An antibody Fv against a DUF3224 domain protein from Archangium

The binder covers a patch of beta strands and neighbouring loops on a DUF3224 domain-containing protein from Archangium. This surface mixes aromatic and acidic side chains with small residues that leave the backbone accessible.

Target sequence: METTREVKAVFSISGWDEQPYAETDGVKLAKARYTKSYRGDLEGASVTESLMVYCTEGSATFVELERFEGRVLGRSGSFVIHSEGEYRAGFADSRGHIVPGTGTGELRTLTGETPYRAGHAPEHPVVFRLAFT

Starting Fv: VH: EVQLVQSGAEVKKPGESLKISCKGSGYISIFDFDGWVRQMPGKGLEWMGVIYIYDSDIRYSPSFQGQVTISADKSISTAYLQWSSLKASDTAMYYCARGGPGGSDDNVFHAMKVWGKGTTVTVSS VL: QSVLTQPPSASGTPGQRVTISCSGSSSNIGRFDVYWYQQLPGTAPKLFIYRNNNRPSGVPDRFSGSKSGTSASLAISGLRSEDEADYYCAAWDSSLDGWVFGTGTKVTVL

Structure prediction before any mutation:
Amino acid sequence: METTREVKAVFSISGWDEQPYAETDGVKLAKARYTKSYRGDLEGASVTESLMVYCTEGSATFVELERFEGRVLGRSGSFVIHSEGEYRAGFADSRGHIVPGTGTGELRTLTGETPYRAGHAPEHPVVFRLAFT
Amino acid sequence: EVQLVQSGAEVKKPGESLKISCKGSGYISIFDFDGWVRQMPGKGLEWMGVIYIYDSDIRYSPSFQGQVTISADKSISTAYLQWSSLKASDTAMYYCARGGPGGSDDNVFHAMKVWGKGTTVTVSS
Amino acid sequence: QSVLTQPPSASGTPGQRVTISCSGSSSNIGRFDVYWYQQLPGTAPKLFIYRNNNRPSGVPDRFSGSKSGTSASLAISGLRSEDEADYYCAAWDSSLDGWVFGTGTKVTVL
Repeated sequence: METTREVKAVFSISGWDEQPYAETDGVKLAKARYTKSYRGDLEGASVTESLMVYCTEGSATFVELERFEGRVLGRSGSFVIHSEGEYRAGFADSRGHIVPGTGTGELRTLTGETPYRAGHAPEHPVVFRLAFT
Repeated sequence: EVQLVQSGAEVKKPGESLKISCKGSGYISIFDFDGWVRQMPGKGLEWMGVIYIYDSDIRYSPSFQGQVTISADKSISTAYLQWSSLKASDTAMYYCARGGPGGSDDNVFHAMKVWGKGTTVTVSS
Repeated sequence: QSVLTQPPSASGTPGQRVTISCSGSSSNIGRFDVYWYQQLPGTAPKLFIYRNNNRPSGVPDRFSGSKSGTSASLAISGLRSEDEADYYCAAWDSSLDGWVFGTGTKVTVL
């Protein structure tokens, strides 16, 4: 029986590479690749591929795949997060989950939800709801 | 490359209003922001606040909350710093500075990398 | 208002190594990366070090940064007359939810 735990960490973005590829009537499409560094209950780094649309009212929406490598609660491995969200009023609100079947090493059975809100600070706290099944 | 152009020097009397500007050029991403920094004569740098110019989200240093107004006009890529009633203690140099990915290939995401030349504000009776 | 503490001055002769300390707390340097700015007389600050020890394009490799605990250091090796300037450290502060700057260090080339 798996038990869902709150997994607490902090991430910072260490790079950002964005390529706009279309724009029509003020609606802009872009893709971005960026890295995160995690510390806390997650210890490691990730690379994210993001598809973004910039909306005419000054907001954006995104869908992302993030590959993490490192440790979760002391267990080593990797996994992929699928997420989506929106940026509005200085905050990114992300809703995500660990993609089943992407865990490696000691993280093979890792599952759960990976929500976060990122603002102005260089460091972004997260509380993920994860389980080993 | 991003370039920030600030409005010219101002000489004012206590109680007068003032609005100074910072005009940017180049690409503006959702994460790009303009920050305002005060430097009083002979003193160091003080962070005043920031605006994310794309969506006009504004955050103030607690020391400056309610003391100034930060705003922007995205259509002309211009940020503003405004006083409703100047005090002699507002005499200072005011810099705008831009951060975010749009201003640098070095991936300096959160730092204020690009700075304007500053606007001198003198308030005396 | 939080500040990061720096010595008010430092000096050296051409070719010498000069170091500048920056002392903070657990709410700033102890948690967040350190940035350094150079301000030449009568000019705007310019970013010289980001994320503790990285140099932007165009900054000479004689400038280096380091961080340990709640303190940081900027080093200038091979000091030159053009390095005569004020230097400020900066970091985010969690208690202020914003940036703080150091008190500034005037570097003089003798």

Residues are numbered sequentially along each chain, without an antibody numbering scheme. All structures and outcomes here are computed predictions, untested by experiment. Each design is made from and compared with the reference, the best design so far, which is initially the starting Fv.

The first design changes VH Phe109 to Ile in CDR-H3, and predicted binding is improved. The phenylalanine lies against target Ile13 and Trp16, whereas the smaller, still hydrophobic isoleucine keeps only Ile13. These contacts alone do not explain the gain. This design becomes the reference.

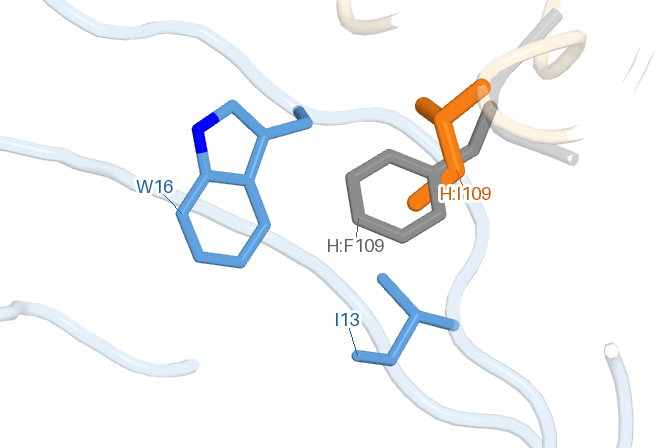
VH Phe109 to Ile beside target Ile13 and Trp16, with the old side chain gray, the new one orange and target residues blue. Only one of the repeated predictions is pictured each time, with dashes for its possible hydrogen bonds; some don't hold up in repeat predictions, and the text doesn't count them.

Combining VH Phe31 to Val with VH Ile109 to Lys gives a predicted loss. Valine preserves the contact with target Trp16, but lysine only grazes target Ile13, and VL Trp92 leaves target His120. A charged side chain plausibly suits the nonpolar Ile13 poorly, although removing the ring at VH position 31 may also matter.

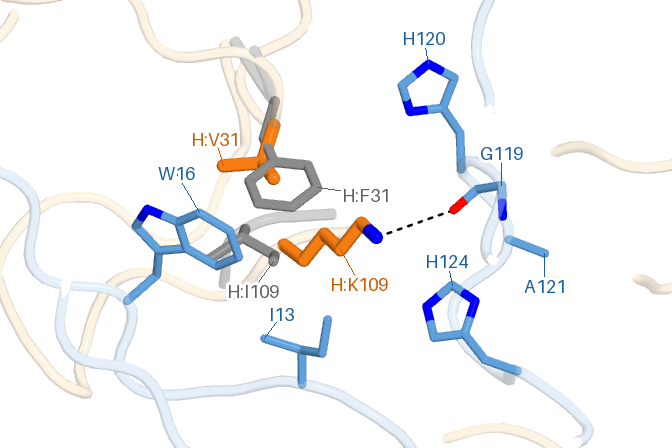
VH Phe31 to Val and VH Ile109 to Lys, with target Ile13, Trp16 and His120.

With VH Ile30 to Pro and VH Tyr54 to Thr, predicted binding is weaker. The isoleucine nestles among target Met52, Tyr54 and Tyr87, while proline meets Trp16 and Tyr87 in a shifted pose. VH Tyr54 rests on target Tyr54, Gly58 and Ser59 and hydrogen-bonds to the backbone of Cys55 and Ser59. The short threonine makes no lasting contact. Either edit could be responsible.

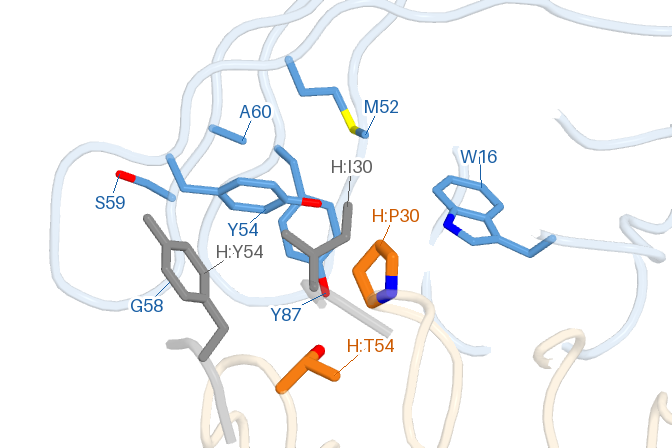
VH Ile30 to Pro and VH Tyr54 to Thr, with target Trp16, Met52, Tyr54 and Tyr87.

VH Tyr54 to Trp together with VH Gly102 to Ile is predicted to be neutral, so the reference stands. Tryptophan covers the same target residues as tyrosine and hydrogen-bonds to the backbone of Gly58 and Ser59, suggesting that another aromatic ring can serve here. The glycine brushes target Trp16, and isoleucine finds no steady partner.

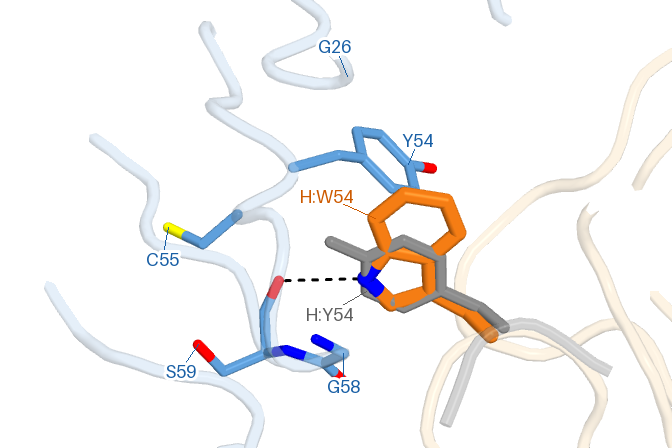
VH Tyr54 to Trp, with target Tyr54, Cys55, Gly58 and Ser59.

Changing VH Tyr27 to Val and VH Tyr54 to Leu reduces predicted binding. VH Tyr27 lies across target Glu18, Pro20 and Lys28 and hydrogen-bonds to Glu18, and valine keeps none of this. Leucine merely skims target Gly58, so hydrophobicity alone seems not to reproduce the ring's fit. The cost cannot be divided between the edits.

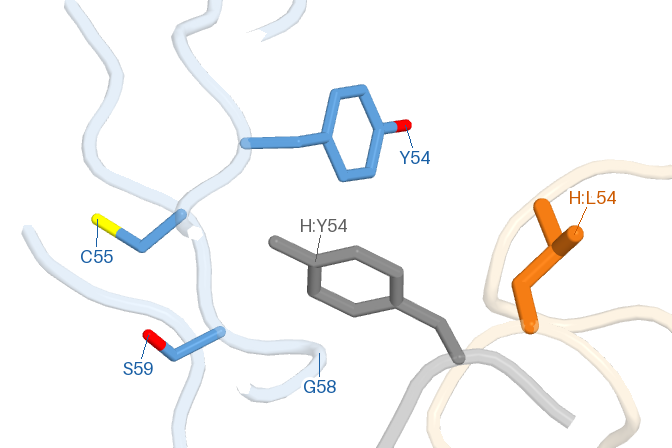
VH Tyr54 to Leu, with target Tyr54, Cys55, Gly58 and Ser59.

VH Ser29 to Asn with VL Phe32 to Pro leaves predicted binding essentially unchanged. Serine and asparagine both make only glancing contact around target Glu18 and Tyr54. The phenylalanine covers target Pro122 and Glu123, while proline retains just Glu123, with no evident penalty for the pair. Neither edit is kept.

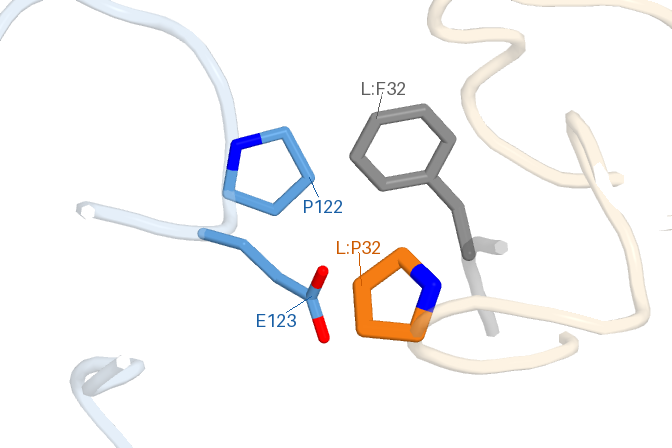
VL Phe32 to Pro, with target Pro122 and Glu123.

On its own, VH Ser29 to Asp is predicted to be deleterious. Where serine scarcely meets target Glu18, aspartate presses a negative charge close to that acidic side chain. Repulsion is the likely cause, since the similarly sized but uncharged asparagine is tolerated in the preceding design.

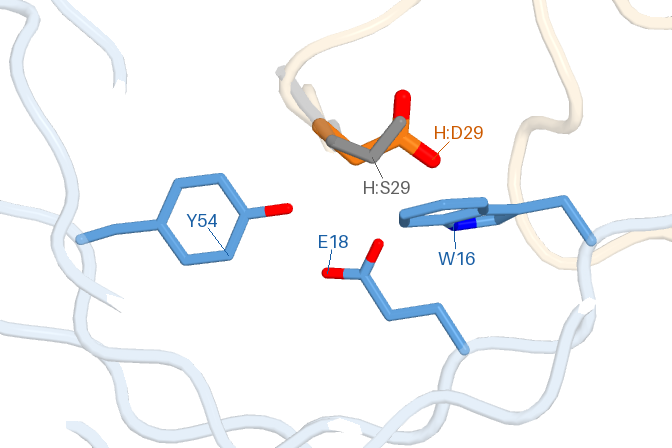
VH Ser29 to Asp, with target Trp16, Glu18 and Tyr54.

After VL Phe32 to Leu, predicted binding is about the same, and the reference stays. Like proline, leucine keeps target Glu123 and gives up Pro122. Nearby, VL Arg31 gains a salt bridge to target Glu123, while VL Trp92 loses target His120. The ring at VL position 32 appears dispensable.

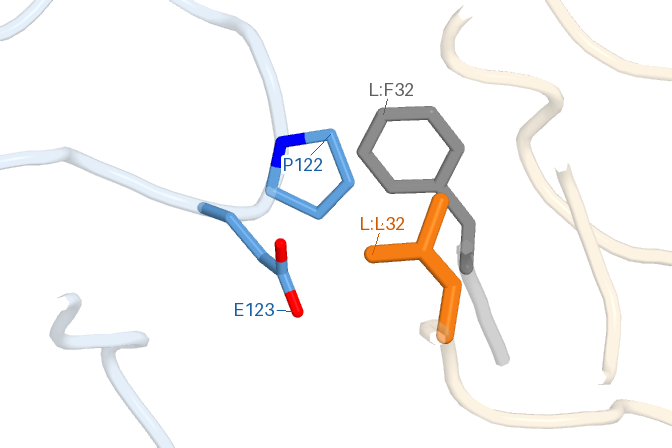
VL Phe32 to Leu, with target Pro122 and Glu123.

VH Tyr52 to Phe is predicted to be neutral and is not adopted. Both rings sit against target His120. Because the edit removes only a hydroxyl, that group probably contributes little.

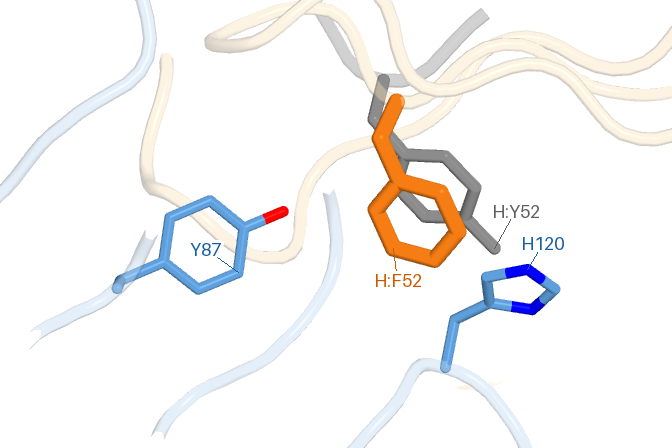
VH Tyr52 to Phe, with target Tyr87 and His120.

Pairing VH Tyr54 to Asn with VH Asp55 to Pro weakens predicted binding. Asparagine still touches target Tyr54 but lacks the ring's other packing and its hydrogen bonds. Proline lies against target Gly58, Ser59 and Tyr87, yet cannot replace the aspartate's hydrogen bonds to Tyr87 and the Gly90 backbone. Lost interactions at either CDR-H2 position could account for the result.

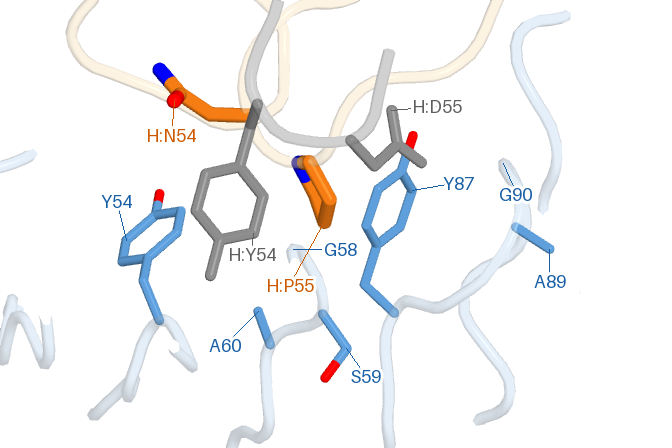
VH Tyr54 to Asn and VH Asp55 to Pro, with target Tyr54, Gly58, Tyr87 and Gly90.

For VH Ile30 to Leu with VH Tyr52 to Phe, predicted binding is unchanged. Leucine preserves the packing with target Met52, Tyr54 and Tyr87, and its backbone still hydrogen-bonds to Tyr54. It also reaches target Ala60, to no apparent advantage, while phenylalanine again holds target His120. The site seems to accept either aliphatic isomer, and the reference is retained.

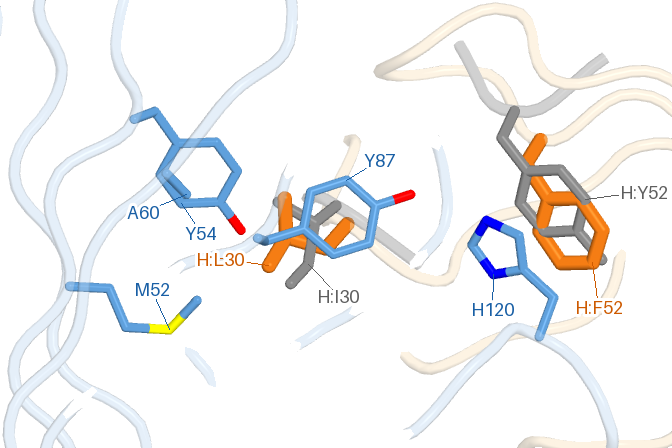
VH Ile30 to Leu and VH Tyr52 to Phe, with target Met52, Tyr54, Ala60, Tyr87 and His120.

VH Tyr54 to Gly with VH Asn107 to Asp brings a predicted loss. Glycine surrenders the tyrosine's packing and hydrogen bonds, leaving a faint contact with target Gly58. Aspartate rests on target Ser14 and Gly15 just as asparagine does, so the missing ring is the likelier cause, though it is not isolated.

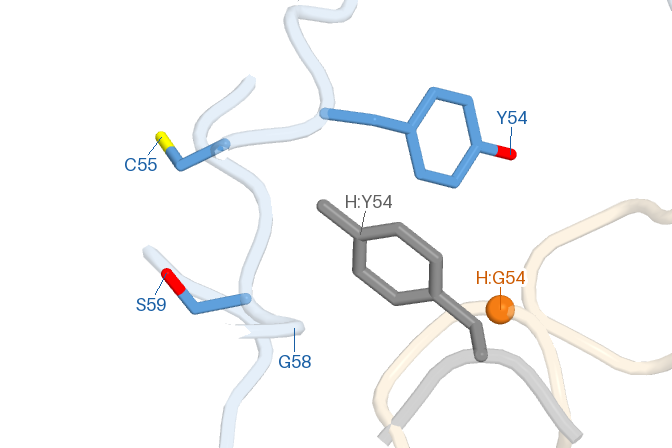
VH Tyr54 to Gly, with target Tyr54, Cys55, Gly58 and Ser59.

When VH Ile30 to Asp is combined with VL Trp92 to Asn, predicted binding is far weaker. The Fv adopts a different pose, in which aspartate leaves target Met52 and Tyr54, stays by Tyr87 and hydrogen-bonds to the backbone of Gly58 and Ala89. The tryptophan spans target His120, Ala121 and Pro122, whereas asparagine hardly reaches Pro122. Making two separate hydrophobic contacts polar probably undermines the original pose.

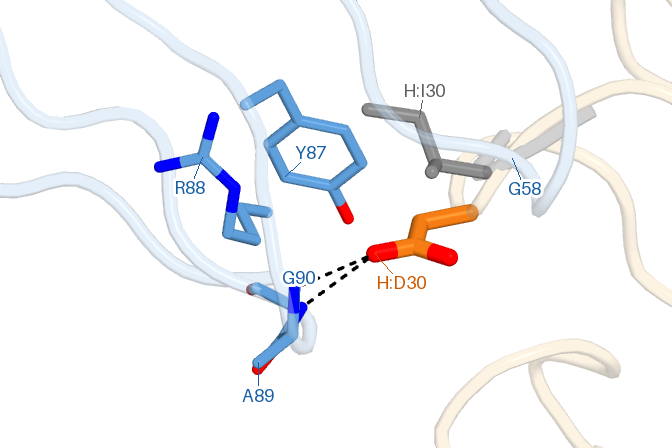
VH Ile30 to Asp, with the old binder laid onto the new pose near target Gly58, Tyr87 and Ala89.

VH Arg59 to Tyr with VH Asp106 to Lys is predicted to be beneficial. Tyrosine settles against target His120, which arginine only brushes. The aspartate has no steady partner, while lysine forms a salt bridge with target Asp17 and a backbone-to-backbone hydrogen bond with target Trp16. Meanwhile VH Ile109 trades target Ile13 for Gly15, and VL Trp92 loses target His120. Ring packing and charge complementarity may both help, and both edits enter the reference.

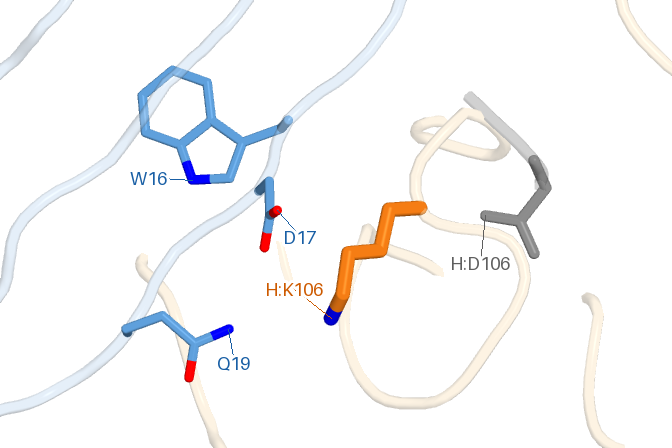
VH Asp106 to Lys, with the old binder laid onto the new pose near target Trp16, Asp17 and Gln19.

Changing VH Asp57 to Tyr makes no appreciable difference to predicted binding. Aspartate lightly touches target Ala89, Gly90 and His120, and tyrosine lies more fully on Ala89 and Gly90. Extra coverage of this loop apparently offers little net benefit, and the edit is set aside.

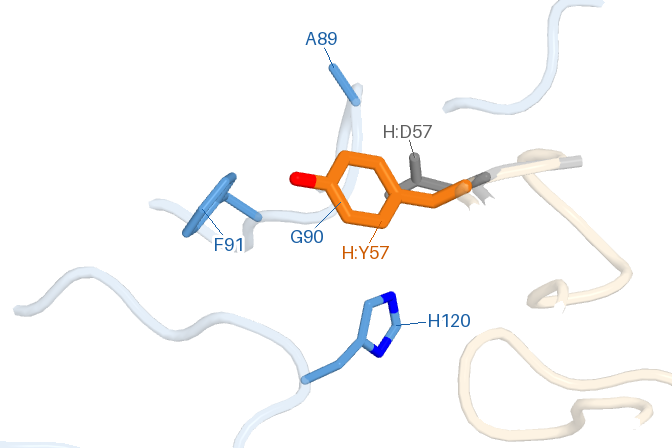
VH Asp57 to Tyr, with target Ala89, Gly90, Phe91 and His120.

With VH Tyr54 to Phe and VH Asn107 to Asp, predicted binding is stronger. Phenylalanine gives up the hydrogen bonds to the target backbone but stays against target Tyr54, Gly58 and Ser59 and adds Tyr87. This suggests that the ring matters more than its hydroxyl. Aspartate, like asparagine, only skims target Ser14 and Gly15, although a contribution from it cannot be excluded. Both edits are kept.

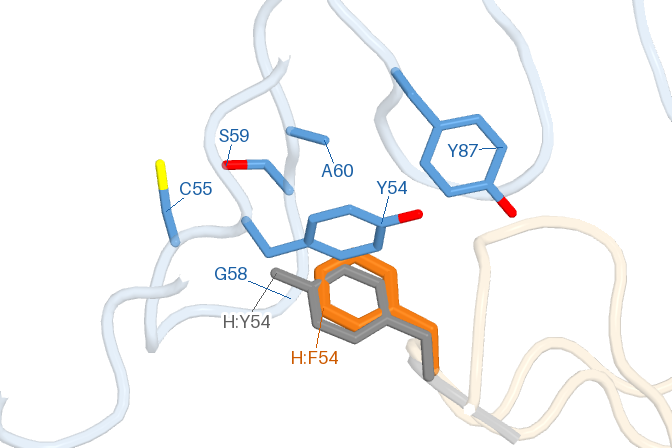
VH Tyr54 to Phe, with target Tyr54, Gly58, Ser59 and Tyr87.

This design is the best overall, with predicted binding far stronger than that of the starting Fv. Its edits all lie in VH: Tyr54 to Phe, Arg59 to Tyr, Asp106 to Lys, Asn107 to Asp and Phe109 to Ile.

Final Fv: VH: EVQLVQSGAEVKKPGESLKISCKGSGYISIFDFDGWVRQMPGKGLEWMGVIYIFDSDIYYSPSFQGQVTISADKSISTAYLQWSSLKASDTAMYYCARGGPGGSDKDVIHAMKVWGKGTTVTVSS VL: QSVLTQPPSASGTPGQRVTISCSGSSSNIGRFDVYWYQQLPGTAPKLFIYRNNNRPSGVPDRFSGSKSGTSASLAISGLRSEDEADYYCAAWDSSLDGWVFGTGTKVTVL

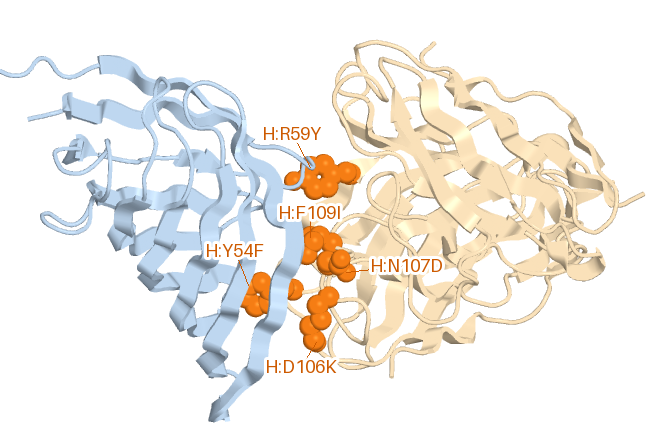
The final complex, with the target pale blue, the binder pale orange and side chains that differ from the start as orange spheres.

Against this target, the predictions favor hydrophobic cover for its Tyr54 and Tyr87, supplied by isoleucine or leucine at VH position 30 and an aromatic ring at VH position 54, with VH Asp55 providing hydrogen bonds alongside. Around target Trp16 they favor the nonpolar VH Phe31, Pro101 and Ile109, flanked by VH Lys106 at target Asp17 and VH Tyr27 at target Glu18 and Lys28. The target loop from His120 to Pro122 is met by rings at VH positions 52 and 59 and by VL Trp92. Several of these preferences rest on paired edits or on contacts alone. VL position 32 and VH position 57 allow more latitude.

The predictions disfavor a negative charge at VH position 29, beside target Glu18. Predicted binding also falls in every design with a nonaromatic residue at VH position 54, proline or aspartate at VH position 30, or lysine at VH position 109, though each carries a second edit. The largest predicted loss comes from making VH position 30 and VL position 92 polar together.